Minibinder replacements against a bacterial Nif11 domain-containing protein

The target is a Nif11 domain-containing protein from bacteria.

Target sequence: MSQQSFVKFLLAARDDPAKRAAYESRNLSQLVFHAKNEGFEFTPEEMAEVVSQLEMGVIIEKDAEPVDGNSSLWRAMWGQTHLGYLLDRVVARHTDDELRTLAETNGAALR

Starting binder sequence: QPSRELIRLFRQYRRLLFLYELRYPGLGPLSPPDDDELEELIAENFPDEAGRALYDIFIRRRRRQQ

All structures and binding outcomes here are computed predictions, and none comes from an experiment.

1. The mutant R14H, R15F, E21M ranks far worse than the starting design, which remains the running best. In the binder's first helix, R14 and R15 form salt bridges with target E55 and E45 respectively, while E21 rests against target L28. The mutant cannot be placed reliably on the target. Losing both positive charges opposite an acidic surface is a plausible cause.

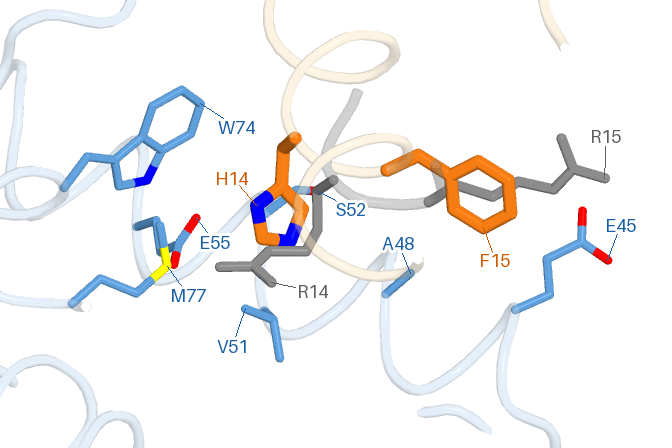
R14H and R15F, with old side chains in gray, new ones in orange and target residues, including E45 and E55, in blue. Only one of the repeated predictions is pictured each time, with dashes for its possible hydrogen bonds; the text follows the consensus of the predictions, so the two can differ.

2. With L6I and F10L, predicted binding is essentially unchanged, and neither replacement is kept. Binder I6 touches target V67 as the leucine does. The smaller L10 retains target M56, V67 and W74 but no longer reaches S52, E55 or I59. New contacts elsewhere, including a backbone hydrogen bond from binder G26 to target N27, may offset that loss.

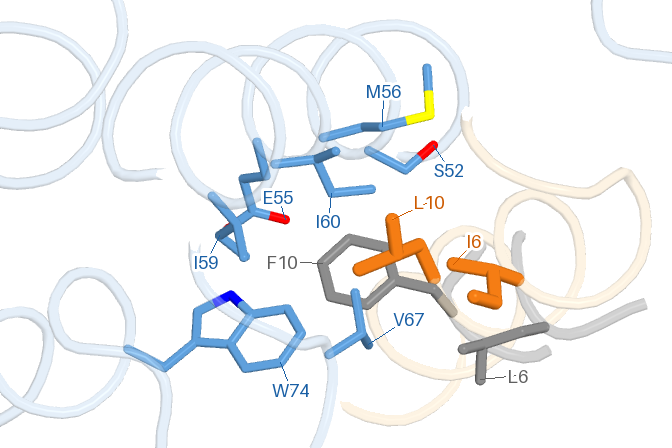
F10L and L6I beside target M56, I59, V67 and W74.

3. P2W, Y13F and F58N together are computed to be strongly unfavorable. In the running best, binder P2 lies against target I60 and V67, Y13 against target W74, and F58 against target D68. The replacements add bulk near the N-terminus, remove a hydroxyl and exchange an aromatic ring for a small amide. No dependable bound structure emerges to show which matters most.

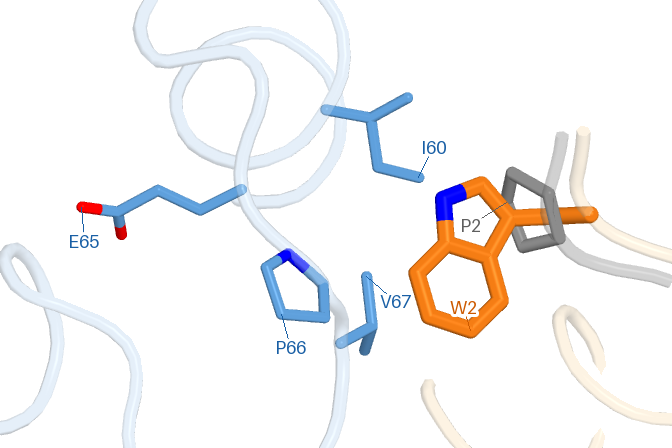
P2W near target I60, E65, P66 and V67.

4. R11Y with P29R makes predicted binding stronger, and this mutant becomes the running best. Binder position 11 gives up a salt bridge to target E49, and the tyrosine instead lies against target A48, E49 and L110. In the loop after the first helix, P29 touches only target G79, whereas R29 hydrogen-bonds to that residue's backbone and extends along target Q80 and T81. Either the aromatic packing or the added loop contacts could explain the gain.

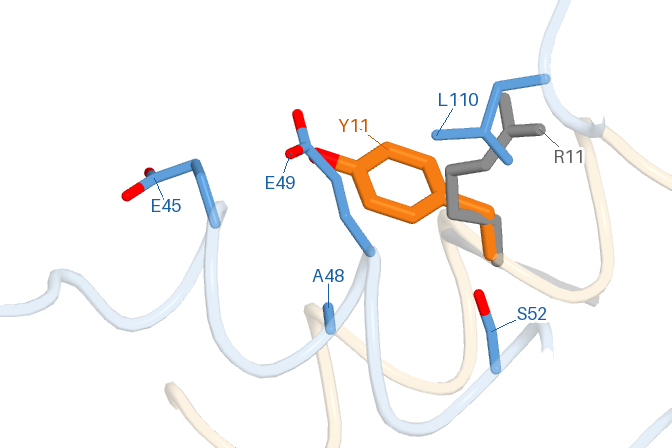
R11Y among target A48, E49, S52 and L110.

5. Predicted binding is much weaker for F10I, R14L and L30P, and the mutant has no reliable placement. In the running best, binder F10 covers a patch including target M56, I59 and W74, R14 pairs with target E55, and the L30 backbone hydrogen-bonds to the backbone of target G79 and Q80. Each replacement could do harm: isoleucine lacks the broad ring, leucine the charge and proline the backbone NH.

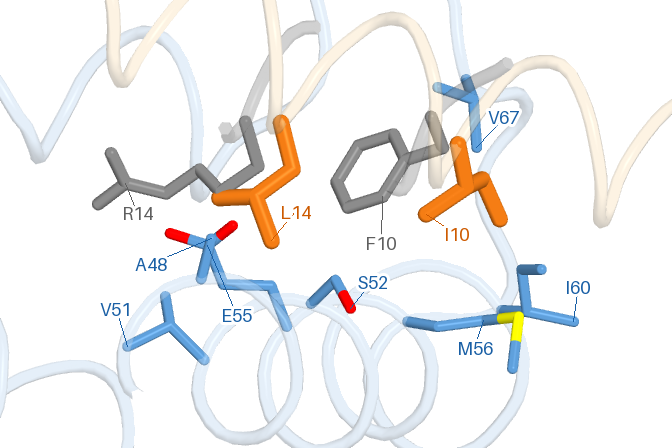
F10I and R14L facing target S52, E55, M56 and V67.

6. The combination Y11R, L17V, Q65R ranks worse than the running best. Binder R11 recovers the salt bridge to target E49 but loses the tyrosine's packing, including that with target A48 and L110. V17, like the leucine, only grazes target W74. Binder position 65 trades a marginal contact with target N70 for a salt bridge to target D68, but comes close to the positive target R75. The added salt bridges apparently do not make up for the lost packing or possible repulsion.

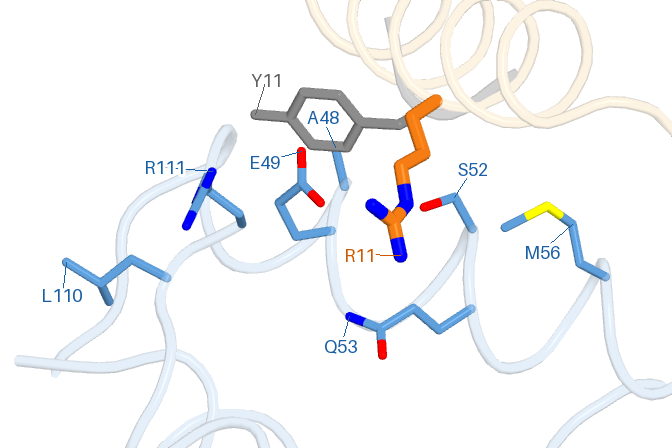
Y11R beside target A48, E49 and L110.

7. L30I, S31E and Q65N are predicted to be beneficial, and all three pass into the running best. Binder I30 preserves the backbone hydrogen bonds to target G79 and Q80 and the contacts with target M77, H82 and Y85, while adding target W78 and T81. Position 31 stays at the fringe of target W78. The shorter amide of N65 turns a marginal contact with target N70 into a hydrogen bond. A closer fit at 30 and this new bond are both plausible contributors.

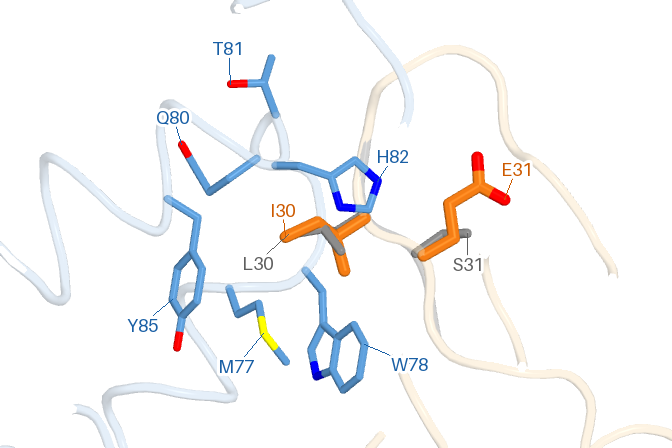
L30I and S31E with target M77, W78, T81, H82 and Y85.

8. I30Y with P33F greatly reduces predicted binding. Binder Y30 keeps the backbone hydrogen bonds but loses target T81. F33 meets target W78 as the proline does, although neighboring binder P32 loses its contact with that ring. The bulky aromatics may distort the loop, but the modest contact changes do not fully explain so large a drop.

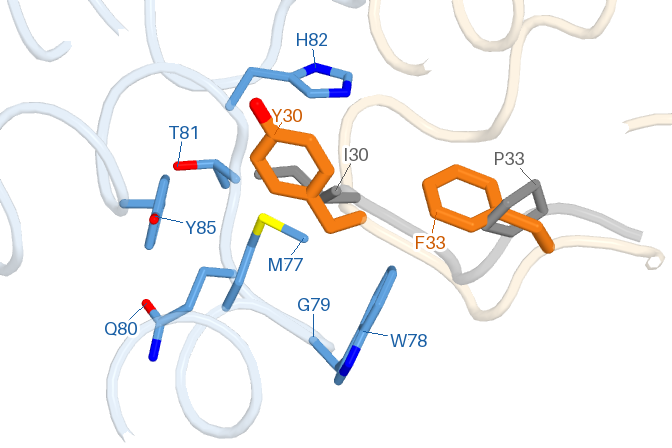
I30Y and P33F near target M77, W78, T81 and H82.

9. For L19R, E21A and P32I, predicted binding is weaker. Binder position 19 exchanges nonpolar contact with target P44 for a salt bridge to target E45. A21 still touches target L28 but falls short of target H82, and I32 stays against target W78. The new charge pair brings no net benefit, though this mutant alone cannot identify the costly replacement.

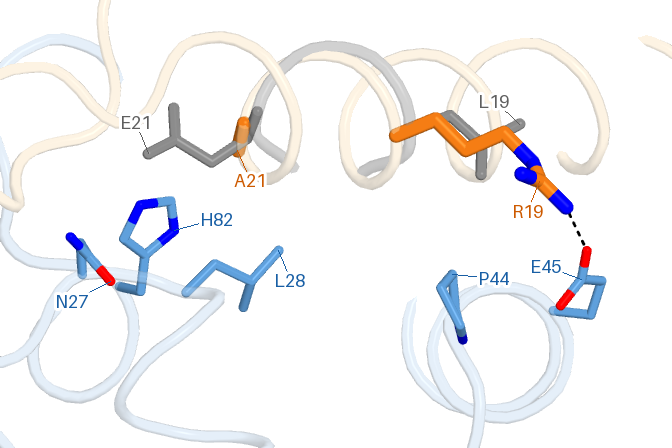
E21A and L19R beside target L28, P44, E45 and H82.

10. The mutant P2N, R8P, R63W is predicted to be highly deleterious. Binder N2 loses the proline's hydrophobic contacts with target M56 and I60, while position 63 has no lasting contact in either form. R8 only skims the target's C-terminus, but it sits within the binder's first helix, which proline could disrupt. Consistent with that, nearby binder Y11 leaves target A48, E49 and L110 for S52.

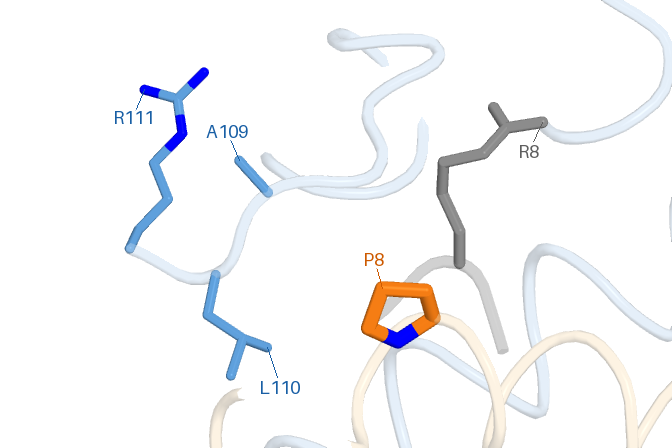
R8P near target A109, L110 and R111.

11. E21A with I59V ranks about level with the running best and is not adopted. Binder A21 again keeps target L28 and loses target H82, and position 59, in the third helix, stays off the target. The backbone hydrogen bond from binder G26 to target N27 disappears, while binder L17 and P25 gain target W78 and N27 respectively. Alanine seems tolerated at 21, which points to L19R or P32I in mutant 9.

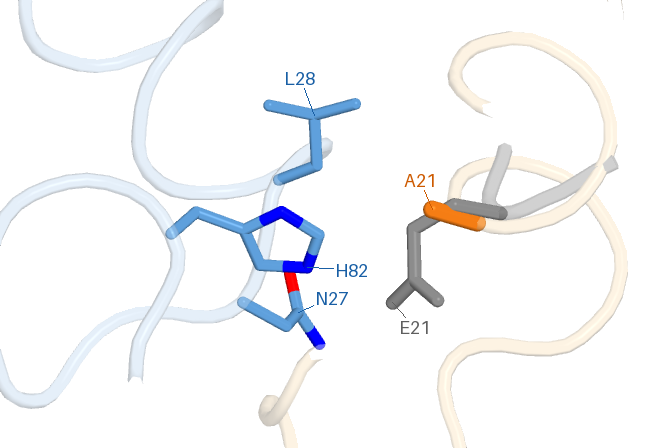
E21A with target N27, L28 and H82.

12. D48P and R62F are predicted to be neutral, so the running best stands. Neither original binder residue engages the target consistently, nor does P48 in the third helix. F62 reaches target W78, but this extra aromatic contact brings no evident gain.

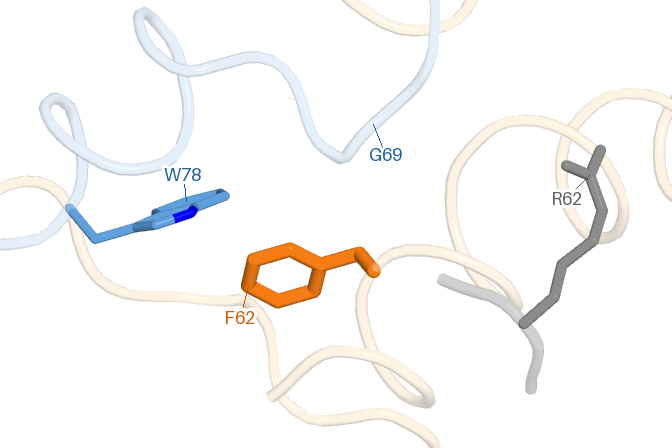
R62F near target G69 and W78, with the old binder overlaid on the new pose.

13. With L17W, I30T and P32M, the design ranks far worse. Binder W17 moves from target W74 to M77 and W78, and M32 keeps target W78. T30 retains only glancing contact with target W78 and G79, losing the isoleucine's packing and backbone hydrogen bonds. Binder R29 also loses its hydrogen bond to target G79. The loop appears to loosen, perhaps because threonine is too small and polar or because W17 crowds the same surface.

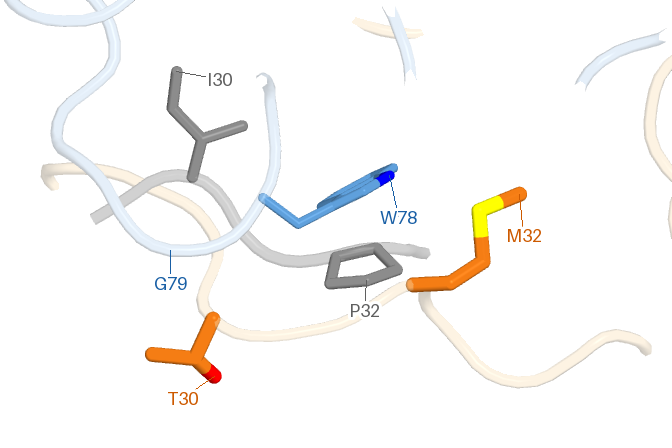
I30T and P32M by target W78 and G79, with the old binder overlaid on the new pose.

14. P32I with I57L leaves predicted binding about the same, and neither is carried forward. Binder I32 maintains contact with target W78. In the third helix, L57 settles against target D68 and G69, whereas the isoleucine only brushes target V67 and D68. Since P32I and E21A each appear tolerated, L19R becomes the likeliest liability in mutant 9.

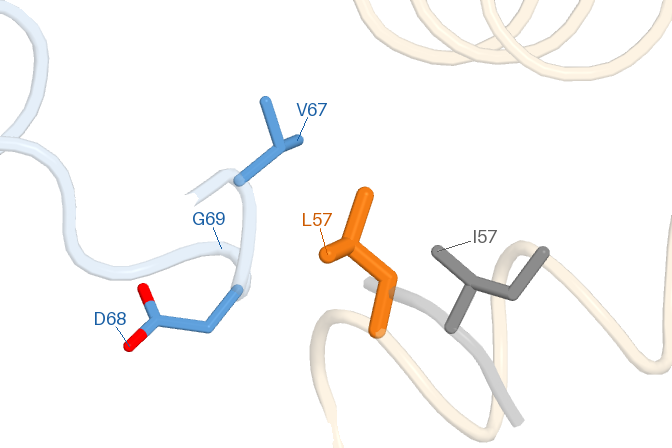
I57L beside target V67, D68 and G69.

15. The pair R15F and Q66M is computed to be unfavorable. Binder F15 spreads over target P44, E45 and A48 but cannot form the arginine's salt bridge to E45. Terminal position 66 makes no lasting contact before or after, so the lost charge pair is the more likely cause.

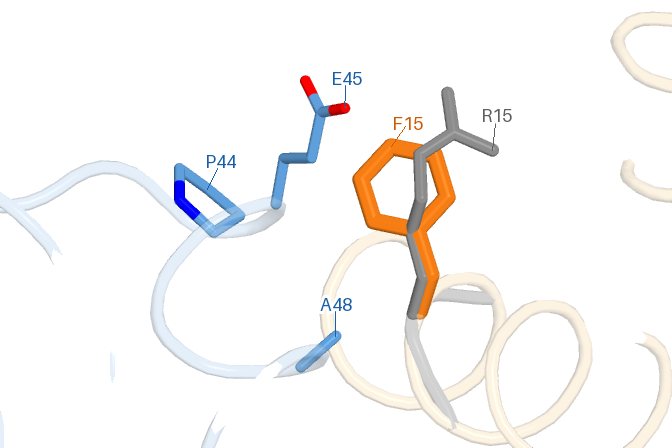
R15F facing target P44, E45 and A48.

16. Y11F, E21A and P32D reduce predicted binding. Binder F11 retains target A48, E49 and L110, A21 loses target H82 as before, and D32 still touches target W78. Given the earlier tolerance of E21A, the contacts offer little explanation. The missing tyrosine hydroxyl or a carboxylate against the target's tryptophan ring could be responsible.

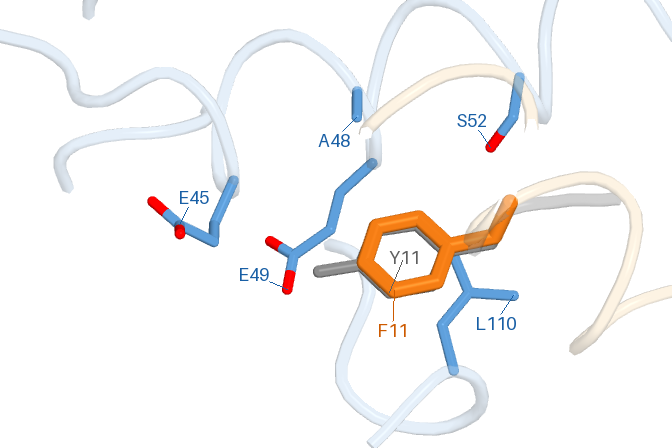
Y11F among target A48, E49 and L110.

17. E21F with G28T ranks worse. Binder F21 contacts target L28 and H82, as the glutamate does, and T28 remains only loosely associated with target S25 to N27 and Q80 to H82. Binder G26 loses its hydrogen bond to target N27, but that also happens in the neutral mutant 11. The ring may be too bulky, or the loop may need glycine's flexibility; the contacts do not settle it.

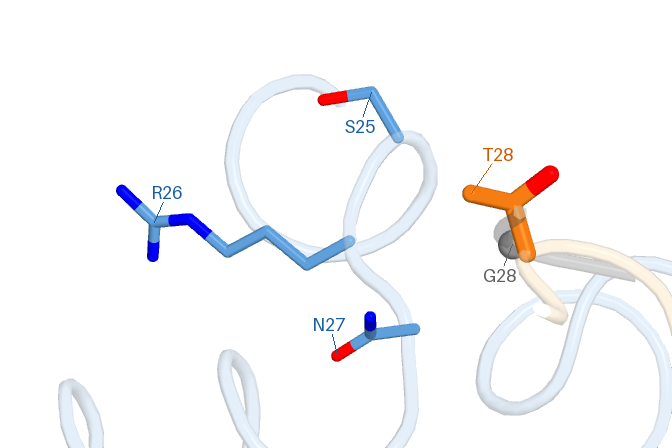
G28T near target S25, R26 and N27.

18. Predicted binding is far weaker with E21T, L27Y and R29H. Binder T21 keeps target L28 but not H82, and Y27 stays peripheral, near target S25 and N27. H29 still lies along target G79, Q80 and T81 but lacks the arginine's hydrogen bond to the G79 backbone. Histidine's shorter reach may contribute, as may the lost contact between binder Y11 and target L110.

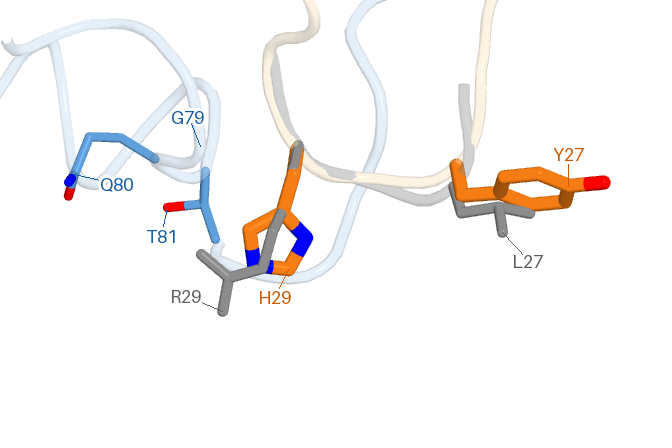
R29H and L27Y with target G79, Q80 and T81.

19. L6M and Y11K are predicted to be deleterious. Binder M6 preserves contact with target V67. K11 forms a salt bridge to target E49 and shifts toward target S52 and M56, leaving A48 and L110. As in mutant 6, a positive side chain seems a poor substitute for tyrosine's broad ring here, although neither mutant changes position 11 alone.

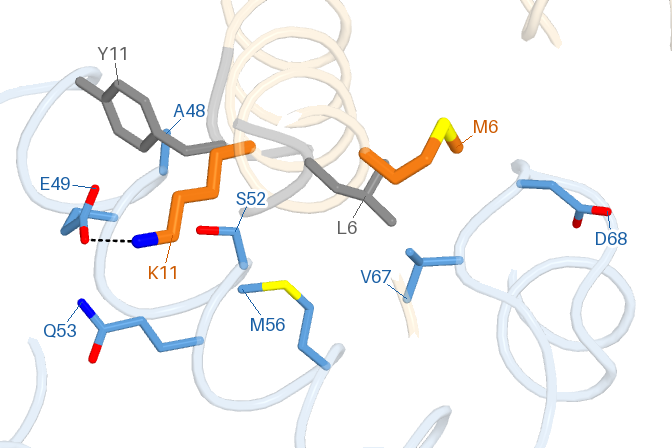
Y11K and L6M beside target E49, S52, M56 and V67.

The best design overall is mutant 7, which carries R11Y, P29R, L30I, S31E and Q65N. It ranks far better than the start, and its interface is predicted with confidence.

Final binder sequence: QPSRELIRLFYQYRRLLFLYELRYPGLGRIEPPDDDELEELIAENFPDEAGRALYDIFIRRRRRNQ

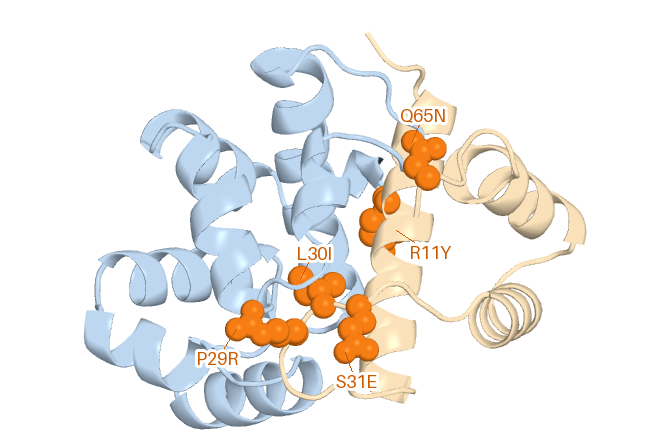
The final complex, with the target in pale blue, the binder in pale orange and side chains that differ from the start as orange spheres.

Against this target, the predictions favor a first helix that combines hydrophobic packing with selected salt bridges. Binder F10 covers target M56, I59, V67 and W74, though leucine is tolerated alongside L6I. Binder F18 and L22, never varied, cover the area around target L28. Arginine is favored at 14 and 15, opposite target E55 and E45, while position 11 appears to prefer tyrosine despite the nearby target E49. Because every mutant combines replacements, these individual preferences are inferences.

In the binder's loop, the predictions favor arginine at 29 and isoleucine at 30, holding the target backbone at G79 and Q80 and the surface around target M77, W78 and Y85. Proline or isoleucine at 32 suits target W78, and near the C-terminus binder N65 supplies a hydrogen bond to target N70. The lower-ranked mutants suggest avoiding proline at 8 or 30, tyrosine or threonine at 30, positive charge at 11 or 19, and loss of the arginines at 14, 15 and 29.